# A nanobody at the strand edge of a nucleotidyltransferase domain

An exposed β-strand poses a double chemical problem: its backbone needs hydrogen-bond partners, while the nonpolar side chains around it need closely fitting cover. The site on this target, a nucleotidyltransferase domain-containing protein from Pseudomonadota, combined such a strand with neighboring helices and a loop. All effects on binding were inferred from computed models of the complex, so neither structures nor outcomes were measured.

Target sequence: MDTGLSPQVVEKILTEFRKFPQLETAILYGSRALGTYKAGSDIDLSFLGKDLNQELVWKVSEALDDTLLPYVFDLSLLETIDNPDLKDHITRVGVVFYQREQHGCQPLTTRHEDS

Starting nanobody (VHH): QVQLVESGGGLVQPGGSLRLSCAASGSIDIFSIMGWYRQAPGKQRELVAHIDFLGETEYADSVKGRFTISRDNAKNTVYLQMNSLKPEDTAVYYCNEQGDYRNIYTPGYEEDYNSWGQGTQVTVSS

In silico complex, binder last:
Amino acid sequence: MDTGLSPQVVEKILTEFRKFPQLETAILYGSRALGTYKAGSDIDLSFLGKDLNQELVWKVSEALDDTLLPYVFDLSLLETIDNPDLKDHITRVGVVFYQREQHGCQPLTTRHEDS
Amino acid sequence: QVQLVESGGGLVQPGGSLRLSCAASGSIDIFSIMGWYRQAPGKQRELVAHIDFLGETEYADSVKGRFTISRDNAKNTVYLQMNSLKPEDTAVYYCNEQGDYRNIYTPGYEEDYNSWGQGTQVTVSS
Repeated sequence: MDTGLSPQVVEKILTEFRKFPQLETAILYGSRALGTYKAGSDIDLSFLGKDLNQELVWKVSEALDDTLLPYVFDLSLLETIDNPDLKDHITRVGVVFYQREQHGCQPLTTRHEDS
Repeated sequence: QVQLVESGGGLVQPGGSLRLSCAASGSIDIFSIMGWYRQAPGKQRELVAHIDFLGETEYADSVKGRFTISRDNAKNTVYLQMNSLKPEDTAVYYCNEQGDYRNIYTPGYEEDYNSWGQGTQVTVSS
């Protein structure tokens, strides 16, 4: 998928996400998921996690700011999104950006199992 | 893909209730549509209910108002509450996951897939 983010940028972001055990999944949506991004487009992420709350999302935002990456991050908790058009967009367009490895979970890969 | 195991079927009198459960042996795909289908003897398998990851539901006309699908993400389980059961509800009920592996490394749909449970028998009879 062409997100406009280099592998090095992606890895820096993932390194910060791994620091937060409560962060289970990050879903990329918006222009970077659609492939319609411009150089200045936000990185739109919505988070899932059983024990994740808004305060932890703010701490993730701070951690990302400290990386000094030249991107604006739009971070949200998926469960708190009220806008039905945004929910529909995430359902149609969203892709997994990050998924914490846990018992029974598959890691992100560049290929599928045939089945 | 996950293994899906149904339970909660059985014999019940008309007007009775049953609750079917479908347990997944791992995380359900985030973008999956979970559902229940049924197949009566001599008939084609038909949709009963769907639920997506945001909790939006769809029901077959024949079960609206009597059946409720729900999803417990913490337990990786999908339920079908069946009330006011009728003899025509007699069938094998199958849990289904219609999934799509979408991530930043595999652009677009890599593969549409369906995972099916083994089925659980529901019999509505006097």

Numbering is sequential along each chain and follows no antibody scheme. At each step, a script mutated the best design so far, called the reference.

## The CDR1 and CDR2 patches and the CDR3 strand

Step 1, Phe31Leu, greatly underperformed the starting design in silico. The CDR1 phenylalanine had lain against target Ile27, Gly94 and Val95, whereas the leucine variant could not be placed with confidence. Leucine is also hydrophobic, so the ring's breadth or flatness probably mattered.

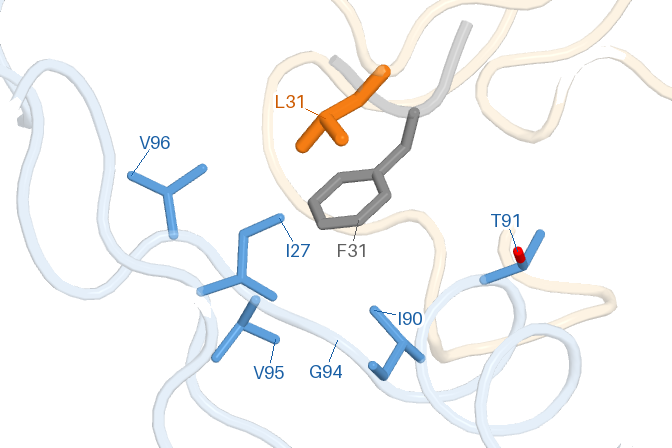
Phe31Leu overlaid on the earlier pose, with the old side chain gray, the new one orange and target residues, including Ile27, Gly94 and Val95, blue. Only one of the repeated predictions is pictured each time, with dashes for its possible hydrogen bonds; the text goes by what most predictions agree on, which may be fewer bonds.

In step 2, Leu54Ala+Arg102Ser underperformed by a wide margin and left the pose uncertain. Leu54 in CDR2 had touched target Leu78. Arg102 in CDR3 had hydrogen-bonded to the backbone of target Thr91 and Gly94, rested on Val95 and paired its own backbone with Val96. Serine lacks arginine's reach and alanine buries less surface than leucine, so either could have been responsible.

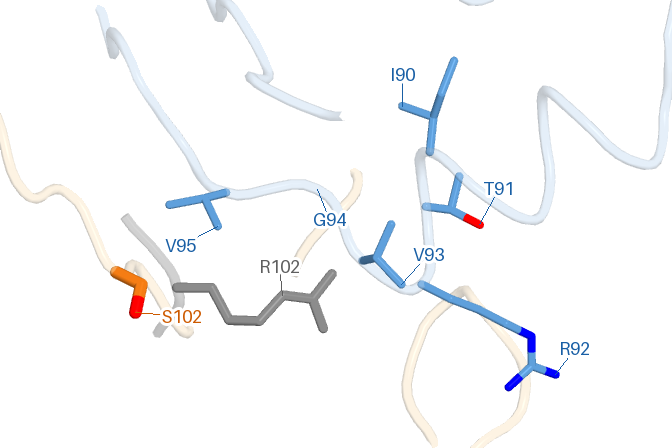
Arg102Ser beside target Thr91, Gly94 and Val95.

Leu54Tyr+Ile104Val, step 3, also heavily underperformed the reference, with no reliable pose. It put a larger, more polar side chain beside target Leu78 and shortened CDR3 Ile104, which had contacted target Phe97 and shared a backbone hydrogen bond with Val96. This step could not separate the two effects.

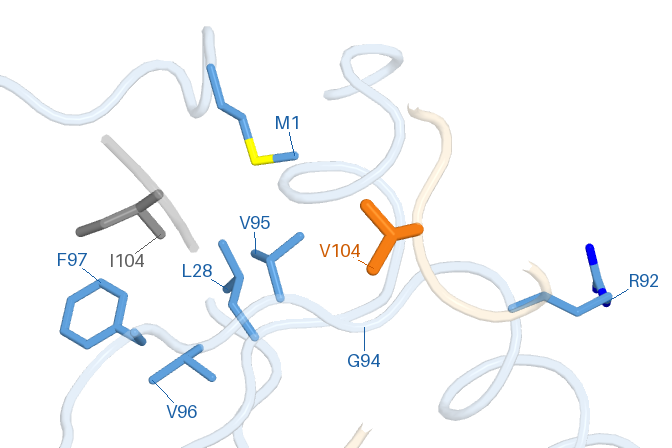
Ile104Val overlaid on the earlier pose, near target Val96 and Phe97.

## The loop-facing rim and its neighbors

Step 4 introduced Thr106Tyr+Tyr113Thr, which outperformed the starting design in silico and became the reference. In CDR3, Thr106 had only grazed target Thr109, Thr110 and Arg111. Its replacement made no persistent contact, nor did binder position 113 before or after. A salt bridge appeared elsewhere, between binder Glu56 and target Lys87. The effect may have been indirect, and neither mutation could be credited alone.

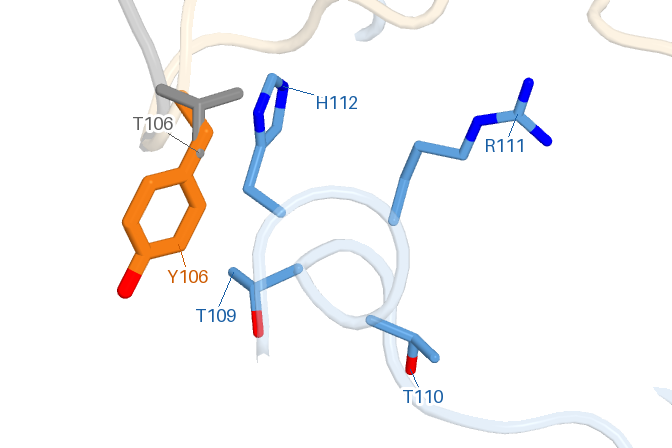
Thr106Tyr near target Thr109, Thr110, Arg111 and His112.

With Asp29Gly+Tyr105Phe, step 5 sharply underperformed this new reference. Binder Asp29 had formed a salt bridge with target Arg111, and binder Tyr105 had leaned on target Leu108 and Thr109. The variant had no dependable placement, which could have reflected the lost charge, glycine's flexibility or the missing hydroxyl.

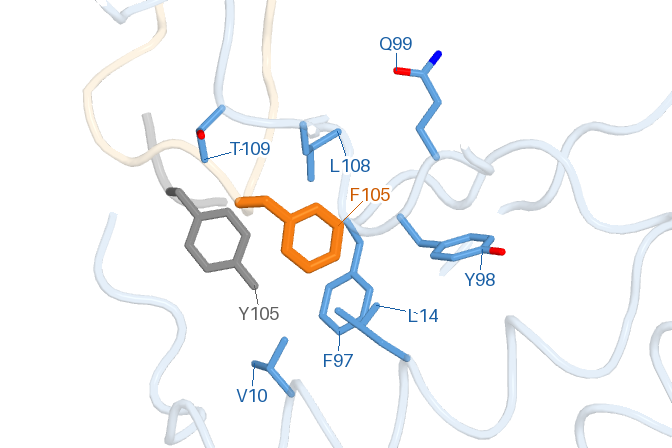
Tyr105Phe overlaid on the earlier pose, near target Leu108 and Thr109.

Step 6, Phe31Val+Leu54Asp, underperformed severely and gave no convincing complex. Valine replaced the ring that had covered target Ile27, Gly94 and Val95, while aspartate replaced a leucine touching target Leu78 and Lys87. Both mutations removed nonpolar surface, a plausible cost at either position.

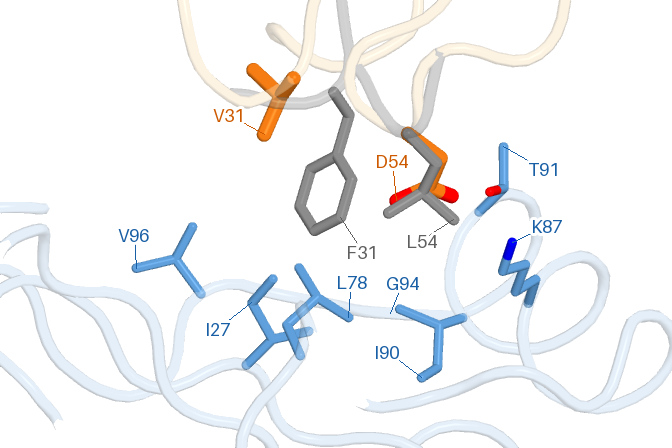
Phe31Val+Leu54Asp overlaid on the earlier pose, with target Ile27, Leu78, Lys87 and Gly94.

The single mutation Tyr109Asp greatly underperformed in step 7. This CDR3 tyrosine had no lasting contact with the target, yet replacing it left the pose unresolved. The contacts did not explain this, although the ring may have supported the shape of its own loop.

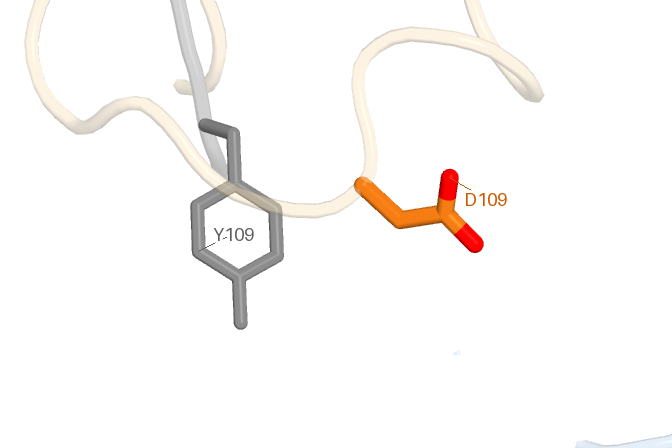
Tyr109Asp overlaid on the earlier pose, with no target residue close enough to draw.

## The strand surface under CDR1 and CDR3

In step 8, Phe31Arg+Gly108Gln underperformed heavily in silico, and no trustworthy pose emerged. Arginine put a charge where phenylalanine had covered the nonpolar patch around target Ile27. Binder Gly108 had no stable target contact, but glycine allows turns that glutamine resists, so it too may have mattered.

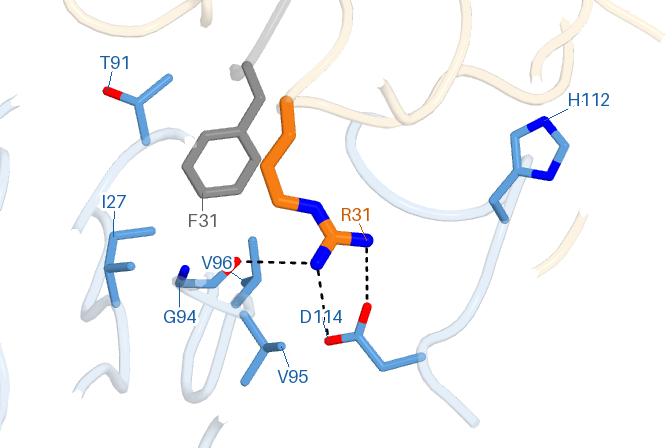
Phe31Arg with target Ile27, Gly94, Val95 and Val96.

Step 9 made Ile104Val alone, and it underperformed the reference by a large margin. Isoleucine had pressed against target Phe97 and bonded to the Val96 backbone, but the valine variant could not be reliably positioned. Valine has the same backbone groups, which suggested that side-chain packing held the pairing in place. This mutation might therefore have sufficed to cause the result of step 3.

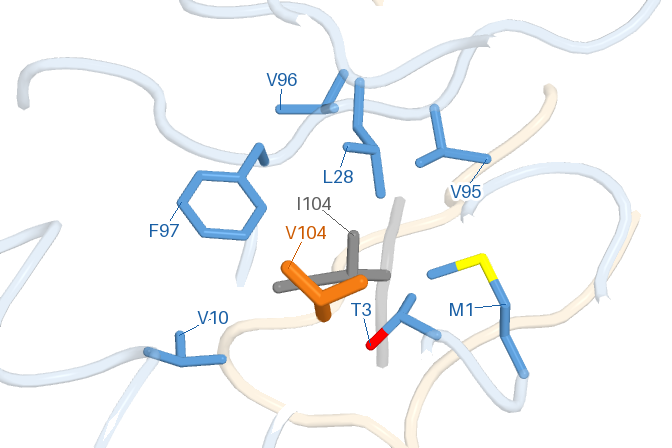
Ile104Val among target Val10, Leu28, Val96 and Phe97.

Ile30Val, step 10, greatly outperformed the reference in silico and was carried forward with the step 4 mutations. In CDR1, Ile30 had touched target Thr25 and Leu48, whereas valine met Thr25, Ile27 and Val96. The smaller side chain may have seated more closely on the strands. The gain came despite the loss of three binder–target contacts: Glu56 with Lys87, Tyr101 with Arg111 and Pro107 with Met1. Removing one carbon thus had opposite effects at binder positions 30 and 104.

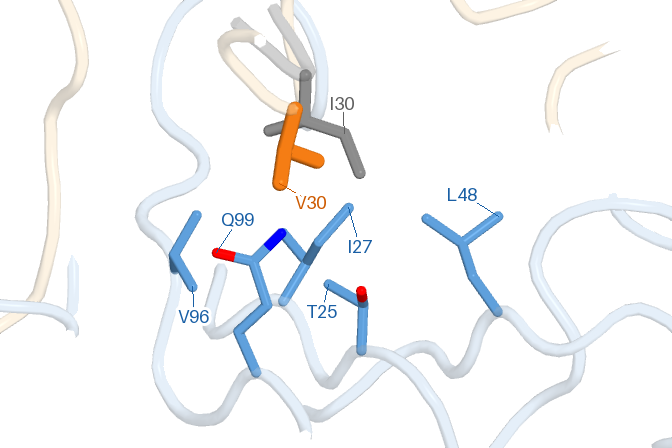
Ile30Val with target Thr25, Ile27, Leu48 and Val96.

## The helical flank and the CDR3 periphery

Step 11, Leu54Asp+Tyr106His, strongly underperformed the updated reference and had no clear pose. Binder Leu54 had lain against target Leu78 and Lys87, and binder Tyr106 had by then settled against target Thr110 and His112. A nearby lysine need not favor an acid, since much of its side chain is hydrocarbon. The smaller, more polar histidine could also have contributed.

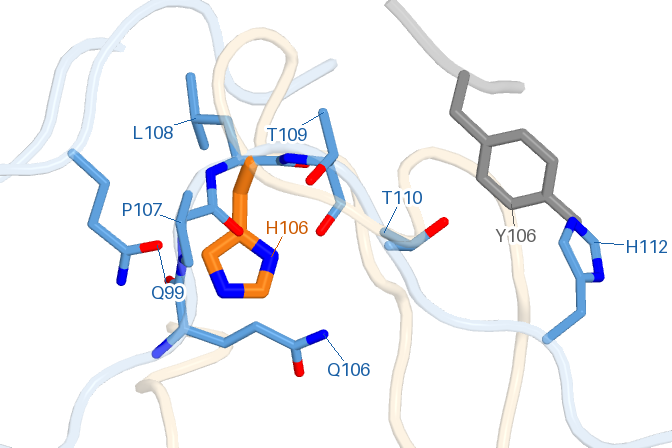
Tyr106His overlaid on the earlier pose, near target Thr110 and His112.

In step 12, Asp100Arg+Glu111Tyr underperformed by a wide margin. Neither original CDR3 residue had held a steady target contact, and the new tyrosine made none. Arg100 hydrogen-bonded to the backbone of target Thr91 and Gly94, but the pose shifted: binder Arg102 lost its bond to Thr91, and binder Val30 left target Thr25 and Ile27. In this variant, the two arginines may have competed for one site.

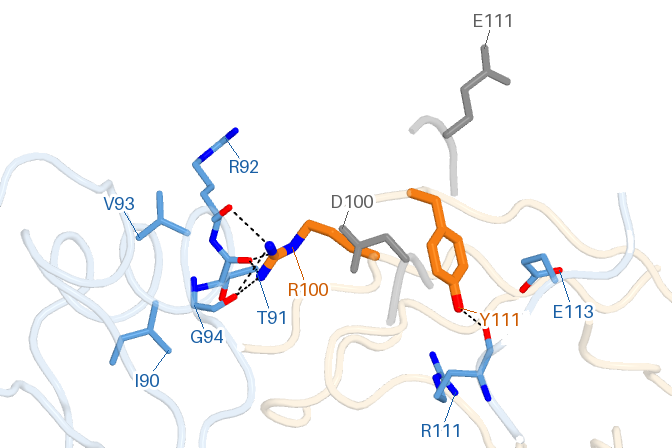
Asp100Arg+Glu111Tyr with target Thr91, Gly94 and Arg111.

Asp100Arg+Tyr105Leu severely underperformed in step 13, leaving the complex poorly defined. One mutation reversed a charge that had no regular target partner, and the other removed the aromatic ring resting on target Leu108. Their contributions could not be separated.

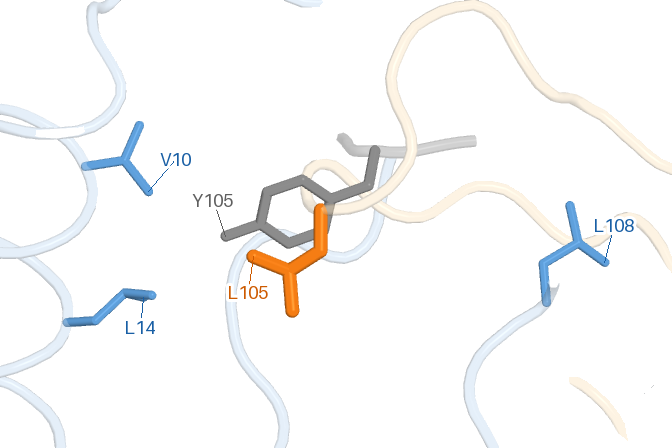
Tyr105Leu near target Val10, Leu14 and Leu108.

Step 14, Glu56Met+Asp100Arg, greatly underperformed in silico. In CDR2, methionine lay along target Lys87, which glutamate had only brushed, while Arg100 grazed target Thr91. New binder–target contacts included an Asp29–Arg111 salt bridge, an Asp52–Thr91 hydrogen bond and Leu54–Ile90 packing. However, binder Val30 lost target Thr25 and Val96, so contacts gained on the flanks may have cost a better fit on the strands.

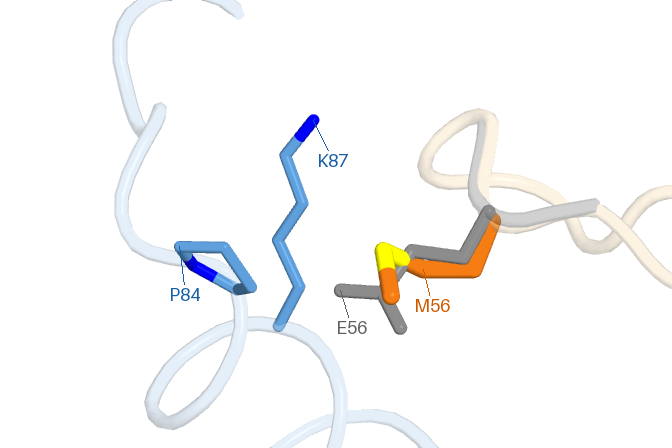
Glu56Met near target Pro84 and Lys87, with the old binder overlaid on the new pose.

On its own in step 15, Asp100Arg again underperformed heavily. Neither side chain held a persistent target contact, and binder Glu56 and Pro107 even regained target Lys87 and Met1, respectively. The contacts offered no explanation, though charge reversal may have disturbed CDR3 itself. Since Asp100Arg was so costly alone, steps 12 to 14 said little about its partner mutations.

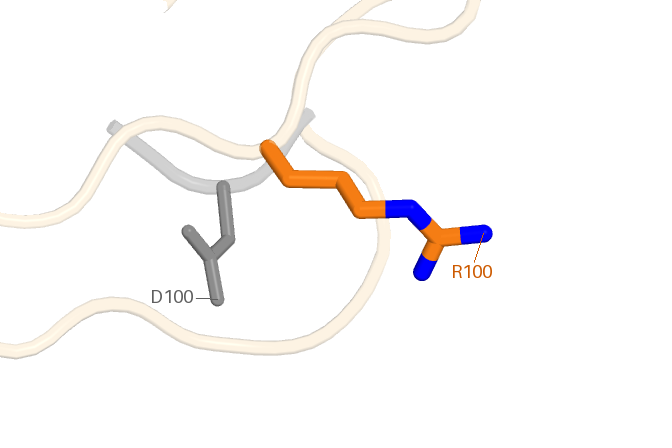
Asp100Arg, with no target residue near enough to draw.

Step 16 repeated Tyr109Asp on the current reference and underperformed it by a large margin. The tyrosine had only skimmed target Arg111, His112 and Glu113, yet the variant again lacked a credible pose. Together with step 7, this suggested a structural role for the ring or an intolerance of negative charge there.

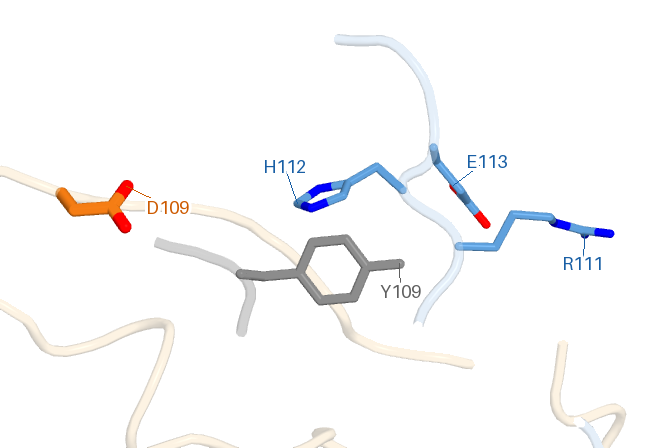
Tyr109Asp overlaid on the earlier pose, near target Arg111, His112 and Glu113.

## The interface as a whole

The best design came from step 10 and carried Ile30Val+Thr106Tyr+Tyr113Thr. It far outperformed the starting nanobody in silico, although its interface was predicted with only moderate confidence.

Final sequence: QVQLVESGGGLVQPGGSLRLSCAASGSIDVFSIMGWYRQAPGKQRELVAHIDFLGETEYADSVKGRFTISRDNAKNTVYLQMNSLKPEDTAVYYCNEQGDYRNIYYPGYEEDTNSWGQGTQVTVSS

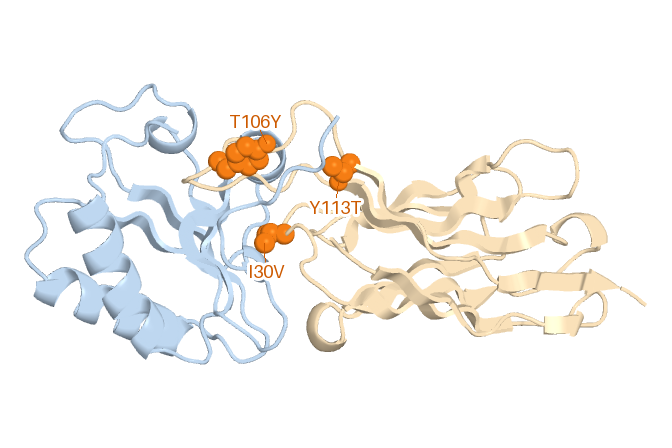
The final complex, with the target pale blue, the binder pale orange and the side chains that differ from the start as orange spheres.

The predictions favored a binder that paired its CDR3 backbone with target Val96 through positions 102 and 104. Arginine at 102 also reached the backbone of target Thr91 and Gly94, and isoleucine at 104 was preferred to valine against target Phe97. In CDR1, they favored a compact valine at 30 and a flat phenylalanine at 31 over the target's strands.

Around this core, the favored model placed hydrophobic Phe53 and Leu54 against target Leu78, and Asn103, Tyr105 and Tyr106 along target Leu108 to His112. Binder Ser27 hydrogen-bonded to the backbone of target Gln106. Support for these side chains was less direct, since none was mutated alone.

The predictions argued most clearly against leucine at binder position 31, valine at 104, arginine at 100 and aspartate at 109, even though the latter two positions had little contact with the target. Overall, they favored close nonpolar fit around the paired strand over extra contacts at the rim.